The target, late endosomal/lysosomal adaptor and MAPK and MTOR activator 5 from Naegleria: MDESVKQLNQQVQSQEEEILGYCCADNNGFCINSFGNLENNAEATSGYIRGILKRANRLALSNGQSNPVVVVECDSTKYILQSQDNANVCVVRKSSQNNLSSESEQEKE

The starting antibody Fv: VH: QVQLQQPGAELVKPGASVKLSCKASGYTFTDHNIHWVKQRPGHGLEWIGEINPKNGKTNYNEKIQKKATLTADKSSSTAFMQLSSLTSEDSAVYYCARLFNPFDDNVWGAGTTVTVSS VL: DILLTQSPAILSVSPGERVSFSCRASQSSKSPVHWYQQRTNGSPRLLIKYMYLLNSGIPSRFSGSGSGTDFTLSINSVESEDIANYYCQQSDKGLMTFGSGTKLEIK

Predicted complex (target, then binder):
């Protein structure tokens, strides 16, 4: 067994708040800006981001509420989305219960 | 209602150490990291580091000389920063803060003014 | 080292004018930028998050824009309460970095 595997537990792990990816779409679904793990698929992702937020905003508005924050929770990652004016923003983080690099979260019982 | 409480001032002698406190209230202390930021008079903001109160793991700014040791006490919901071997360059306001995650409220303490003087 | 370059160091404008604050990130830094206000003797206050989103409770005269590594904070009609220092901020690979700051003065 390579010693490098054991060394992973000694590194200071970045906290849950570090962004894995970022993408912002305009109201037409075109990418304004993207970083991290959303860069490689930015144009398709921008369309999805806008589509999700358009529907969520309509739901909130039809119930007398302002634009919501939308969370899509997956096994290892979550997507947090919010829109304002012409900006439709998506931030990707590690799941709050599963860290992508979490070797330290061994549940003993 | 989320608050980070810091003492207002500390006067210390050169070469000594000081331990600054940051008491959290209004939320579950272990759910968010605590960040520490230095600001010398007339200067900008300098990030010192952060601590995860759940497991005690720390992350320090590699670009500056290490003067700080971060700890957290779950039972008192308090984060601490110890500054060692103080010089006049360490005279500053020290803030603790909770990050916006990503759309949660950003919360800052009022800061502790540390004065290193003989 | 500063990864975020803010210019100019001081902006001096009349009440009601539009003002813009510039922040430039290094080409190797691939993260969104956030903007803070700090009034004299006050703690930093988050204004704009993730480049474009106005933080809760912040007046609509504030806005964020930019693309690539060039970012801008704007106030479309400056008020006396806007006298403060303004900082851009970025977190990348576990390192949080603040810009050098721009002081806004009202004349």
């Amino acid at each position: 067994m390579d010693e490098s595997v054991k060394q992973l537990n000694q590194q200071v792990q970045s906290q849950e708040e570090e962004i894995l990816g970022y993408c912002c779409a305009d109201n037409n679904g075109f990418c304004i800006n993207s970083f991290g793990n959303l860069e490689n698929n930015a144009e398709a992702t921008s369309g999805y981001i806008r589509g999700i937020l358009k529907r969520a905003n309509r739901l909130a508005l039809s119930n007398g509420q302002s634009n919501p924050v939308v969370v899509v929770e997956c096994d290892s990652t979550k997507y947090i989305l919010q829109s304002q004016d012409n900006a439709n923003v998506c931030v990707v983080r590690k799941s709050s219960q599963n860290n992508l690099s979490s070797e330290s979260e061994q549940e003993k019982e | 209602q989320v608050q980070l409480q810091q003492p207002g001032a500390e006067l210390v002698k050169p070469g000594a150490s000081v331990k600054l406190s940051c008491k959290a209230s209004g939320y579950t202390f272990t759910d968010h990291n605590i960040h520490w930021v230095k600001q010398r008079p007339g200067h900008g903001l300098e990030w010192i580091g952060e601590i995860n109160p759940k497991n005690g793991k720390t992350n320090y700014n590699e670009k500056i000389q290490k003067k700080a040791t971060l700890t957290a006490d779950k039972s008192s919901s308090t984060a601490f920063m110890q500054l060692s071997s103080l010089t006049s360059e360490d005279s500053a306001v020290y803030y603790c803060a909770r990050l916006f995650n990503p759309f949660d409220d950003n919360v800052w303490g009022a800061g502790t003014t540390v004065t290193v003087s003989s | 080292d500063i990864l975020l370059t803010q210019s100019p160091a001081i902006l001096s404008v009349s009440p009601g004018e539009r003002v813009s604050f510039s922040c430039r990130a290094s080409q190797s830094s691939k993260s969104p930028v956030h903007w803070y206000q700090q009034r004299t003797n006050g703690s930093p206050r988050l204004l704009i998050k993730y480049m474009y989103l106005l933080n809760s409770g912040i007046p609509s005269r504030f806005s964020g824009s930019g693309s690539g590594t060039d970012f801008t904070l704007s106030i479309n009609s400056v008020e006396s309460e806007d006298i403060a220092n303004y900082y851009c901020q970025q977190s990348d690979k576990g390192l949080m970095t603040f810009g050098s700051g721009t002081k806004l003065e009202i004349k």

The site was a largely hydrophobic set of strands with neighbouring loops. CDR-L2 lay against Tyr22, Cys24, Ala87, Val89 and Val91, CDR-L1 reached Phe35, and CDR-H3 covered Val69 and Ile80. Two VH asparagines hydrogen-bonded to Gln15, just before the acidic run from Glu16 to Glu18.

Antibody residues are marked VH or VL and numbered sequentially along each chain; unmarked residues belong to the target. All structures and binding effects here were computed, and none was measured. Each round was compared with the reference, the best design up to that point.

Round 1 made the swap VL Tyr50Glu in CDR-L2, and predicted binding was much weaker. The tyrosine had rested against Ile19, Tyr22 and Val91, with a backbone hydrogen bond to Tyr22. The variant could not be placed reliably, probably because this nonpolar patch offered little to compensate for burying a charge.

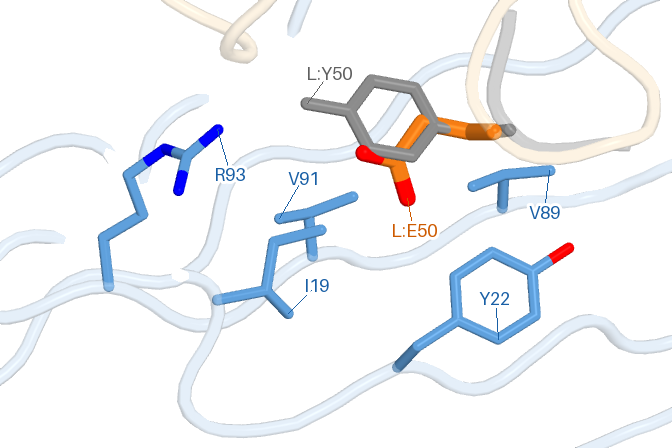
VL Tyr50Glu laid onto the earlier pose near Ile19, Tyr22 and Val91, with the old side chain gray, the new one orange and target residues blue. Here and below, any dashes link polar atoms that lie close in one sampled model; a bond that most other predictions lack is treated as absent in the text.

Round 2 tried VL Tyr52Trp in the same loop, which was predicted to impair binding severely. VL Tyr52 had nestled among Cys24, Ile32 and Ala87, and no dependable pose emerged with tryptophan. The larger double ring may not have fitted.

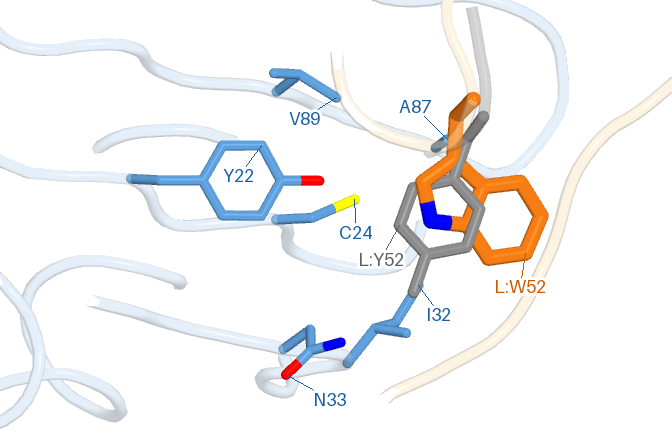
VL Tyr52Trp laid onto the earlier pose near Cys24, Ile32 and Ala87.

Round 3 combined VH His32Arg in CDR-H1 with VL Ser31Met in CDR-L1, and the modelled interaction got stronger. The histidine had lacked a steady partner, whereas arginine formed salt bridges with Glu16 and Glu17. The serine had only grazed Phe35, whereas methionine lay against Ile19. The pose moved, and VH Phe103 left Ile80 and Gln82. Both new pairings made chemical sense, but their contributions could not be separated. The double variant became the reference.

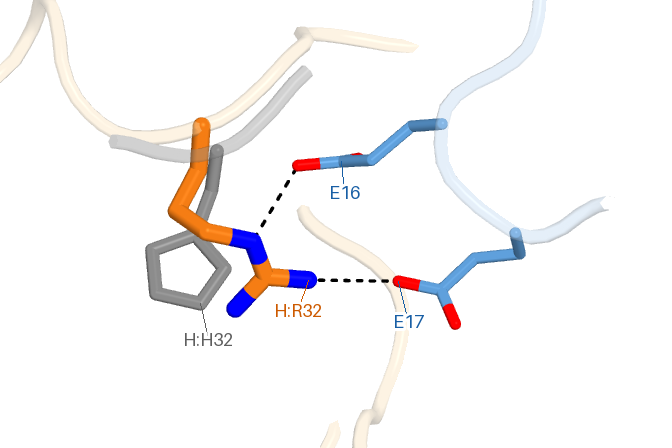
VH His32Arg with Glu16 and Glu17.

In round 4, VL Tyr52Ala lowered predicted affinity sharply. In the new reference, the tyrosine touched Cys24 and Ala87 and hydrogen-bonded to Asn33. Alanine could supply neither ring nor hydroxyl, and its pose was uncertain. Together with the tryptophan result, this suggested a site needing a closely matched side chain.

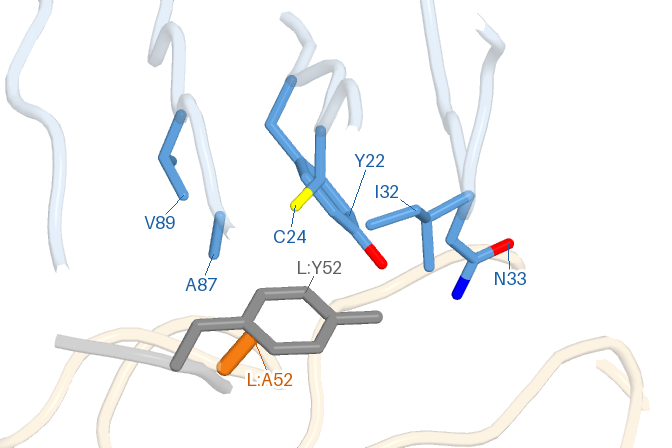
VL Tyr52Ala near Cys24, Asn33 and Ala87.

Round 5 introduced VL Gly94Gln in CDR-L3 and was predicted to weaken binding. Glycine's backbone hydrogen bond to Gln15 gave way to a glancing contact, although VL Lys93 now met Glu18. Glycine permits backbone shapes that other residues resist, and the loop may have relied on that freedom.

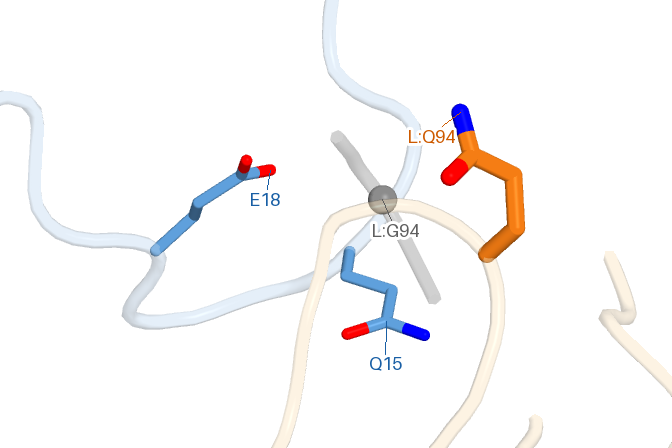
VL Gly94Gln with Gln15 and Glu18.

With VL Leu54Ser in round 6, predicted binding was stronger. This CDR-L2 position kept its backbone hydrogen bond to Gln84 and added a second through the serine side chain. A small hydroxyl apparently suited the polar neighbour better than leucine had. The swap was carried forward.

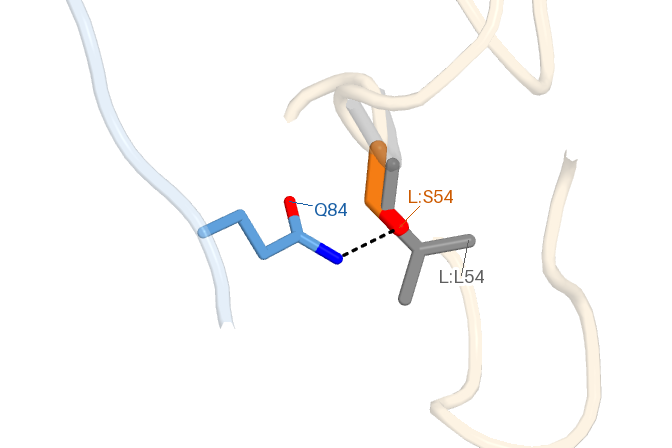
VL Leu54Ser with Gln84.

Round 7 tested VL His34Trp in CDR-L1, and the modelled interaction got far weaker. Histidine had made no lasting target contact, and tryptophan merely brushed Ile19. The antibody repositioned, gaining a hydrogen bond from VH His35 to Glu16 and a salt bridge from VL Lys30 to Glu39, while VH Glu50 left Gln15. The bulky ring perhaps disturbed the fit of the surrounding loops.

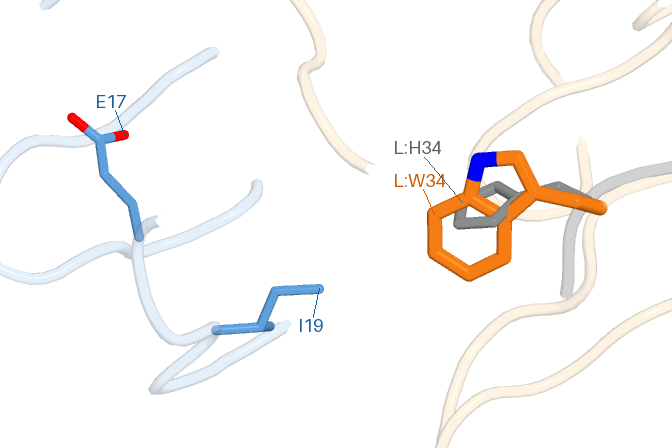
VL His34Trp with Glu17 and Ile19.

For VL Met31Phe in round 8, predicted affinity was lower. The side chain exchanged Ile19 for Phe35 as the pose changed. VH Phe103 gained Val71 and VL Lys30 paired with Glu39, but VH Glu50 came close to the similarly charged Glu17. Flexible methionine may have fitted against Ile19 in a way that a rigid ring could not.

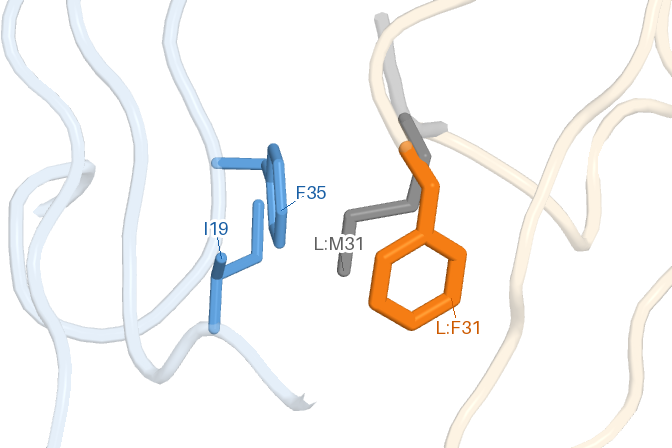
VL Met31Phe with Ile19 and Phe35.

Round 9 made the swap VL Tyr50Ile, which was predicted to impair binding greatly. Isoleucine kept Val91 and added Val89, but the backbone hydrogen bond to Tyr22 disappeared. Despite some new contacts in the altered pose, VH Asn33 lost its bond to Glu16 and VH Pro102 left Ile80. Since both glutamate and isoleucine fared poorly here, the tyrosine's shape probably mattered as well as its hydrophobicity.

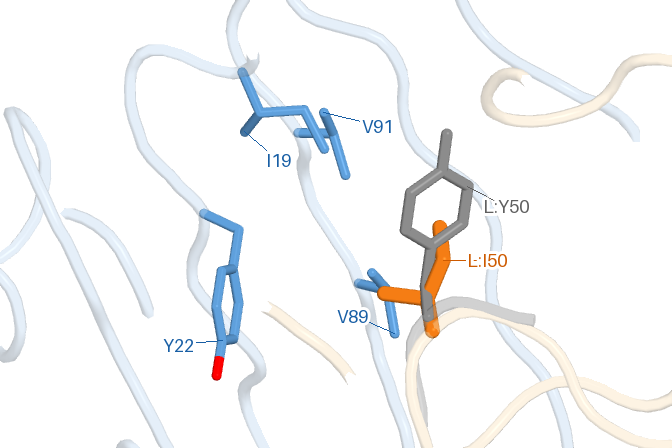
VL Tyr50Ile with Tyr22, Val89 and Val91.

In round 10, VL Leu53Gln left predicted binding much weaker. This CDR-L2 leucine had leaned on Gln82 and Val89, and the variant had no trustworthy pose. An amide was presumably a poor substitute for hydrocarbon next to the valine.

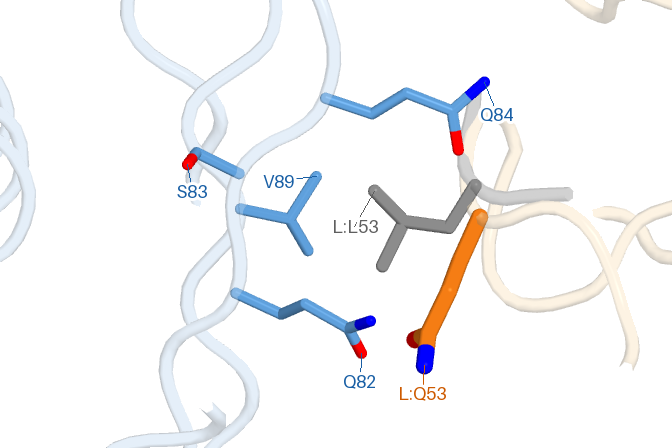
VL Leu53Gln laid onto the earlier pose near Gln82 and Val89.

Round 11 tried VH Thr30Val in CDR-H1, and predicted affinity was essentially unchanged. Neither residue engaged the target steadily, consistent with a position outside the interface. VH Phe103 picked up Val71 without evident benefit, and the swap was not kept.

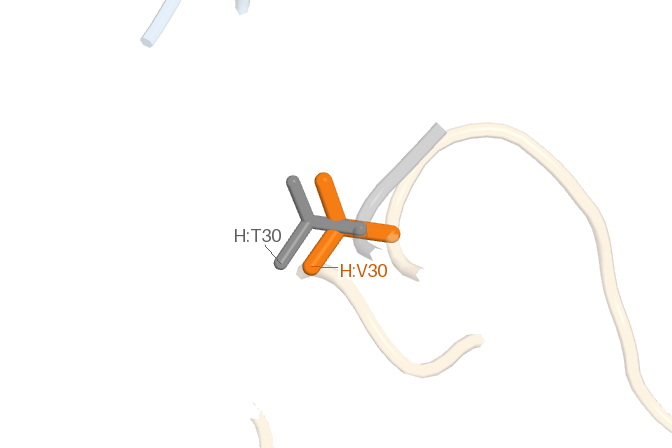
VH Thr30Val, with no target residue close enough to be drawn.

With VH Leu99Phe in round 12, the modelled interaction stayed about the same. This CDR-H3 position gave up its contact with Glu17, and VH Glu50 left Gln15, while VH Phe103 gained Val71 and VL Tyr52 settled against Asn33. These changes may have balanced out, or simply mattered little. The reference kept its leucine.

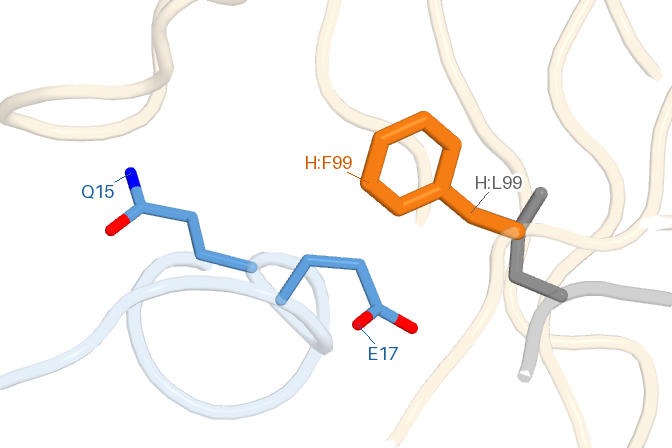
VH Leu99Phe with Gln15 and Glu17.

Round 13 brought VL Ser91Arg into CDR-L3 and was predicted to improve binding. Serine had hydrogen-bonded to Gln15; arginine instead lay along Glu17 and formed salt bridges with both Glu17 and Glu18. VH His35 also bonded to Glu17. The long, positive side chain seemed to suit the acidic loop well enough to offset VH Glu50 leaving Gln15 and approaching Glu17. This design became the reference.

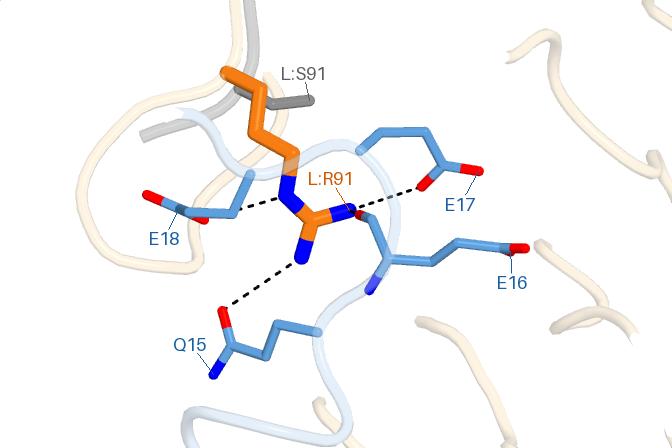
VL Ser91Arg with Gln15, Glu17 and Glu18.

Round 14 paired VH Arg32His with VL Tyr52Phe, and predicted affinity was far lower. The restored histidine only skimmed Gln15, giving up the salt bridge to Glu16. Phenylalanine sat among Tyr22, Cys24, Ile32 and Ala87 but had no hydroxyl for Asn33. The pose shifted, and although VL Lys30 paired with Glu39, the links from VH His35 to Glu17, VL Met51 to Phe35 and VL Arg91 to Glu18 were lost. Either swap, or both, could have been responsible.

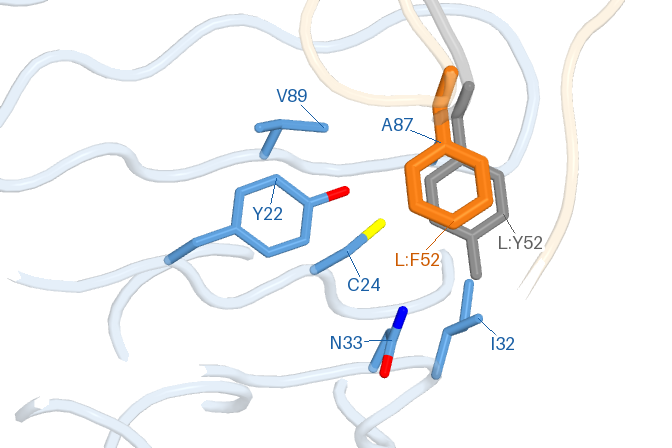
VL Tyr52Phe with Tyr22, Cys24, Ile32, Asn33 and Ala87.

In round 15, VL Ser54Gln was predicted to weaken binding. Glutamine retained both hydrogen bonds to Gln84 and added packing against it, while VL Lys30 lost touch with Phe35. The local contacts did not explain the decline, though serine's advantage over both leucine and glutamine suggested that small size helped.

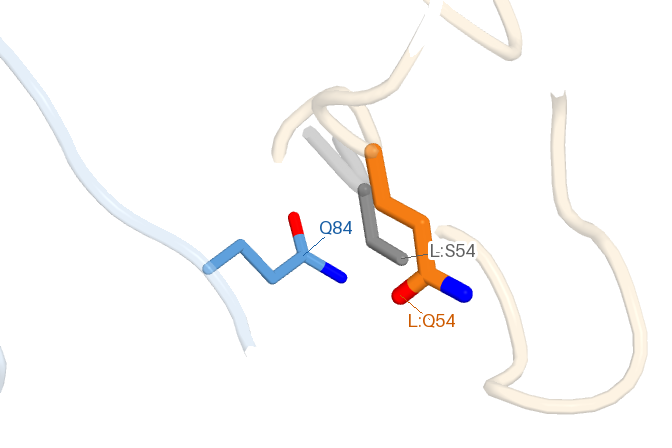
VL Ser54Gln with Gln84.

The best design was therefore the reference from round 13, carrying VH His32Arg, VL Ser31Met, VL Leu54Ser and VL Ser91Arg. Its predicted binding was far stronger than that of the starting antibody, and its interface was modelled with confidence.

Its sequence: VH: QVQLQQPGAELVKPGASVKLSCKASGYTFTDRNIHWVKQRPGHGLEWIGEINPKNGKTNYNEKIQKKATLTADKSSSTAFMQLSSLTSEDSAVYYCARLFNPFDDNVWGAGTTVTVSS VL: DILLTQSPAILSVSPGERVSFSCRASQSSKMPVHWYQQRTNGSPRLLIKYMYLSNSGIPSRFSGSGSGTDFTLSINSVESEDIANYYCQQRDKGLMTFGSGTKLEIK

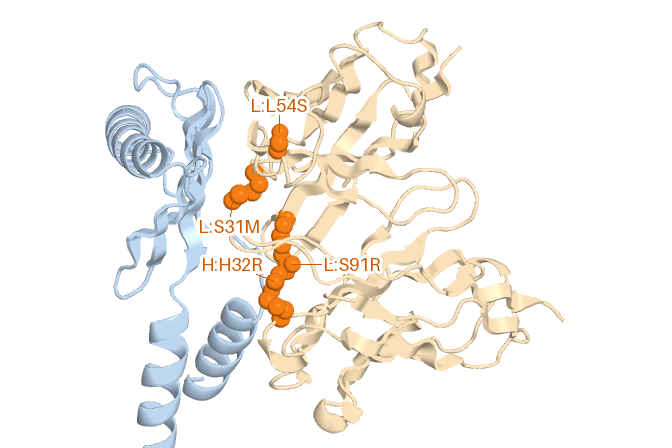
The whole final complex, with the target pale blue, the antibody pale orange and side chains that differ from the start as orange spheres.

On the target's strands, the predictions favored a closely fitted CDR-L2: tyrosine at VL 50 by Tyr22 and Val91, tyrosine at VL 52 by Cys24, Asn33 and Ala87, and leucine at VL 53 against Val89. They preferred a small hydrogen-bonding serine at VL 54 for Gln84, flexible methionine at VL 31 for Ile19, and glycine at VL 94. VH Pro102 and VH Phe103 covered Ile80, Val69 and Val71, though neither was varied.

At the acidic loop, the predictions favored positive charge: arginine at VL 91 for Glu17 and Glu18, and probably at VH 32 for Glu16, which was never changed alone. They argued against glutamate or glutamine in place of the hydrophobic CDR-L2 contacts, against resizing VL Tyr52, and against bulky rings at VL 31 or VL 34. New contacts alone did not ensure stronger predicted binding, especially when the pose moved to make them.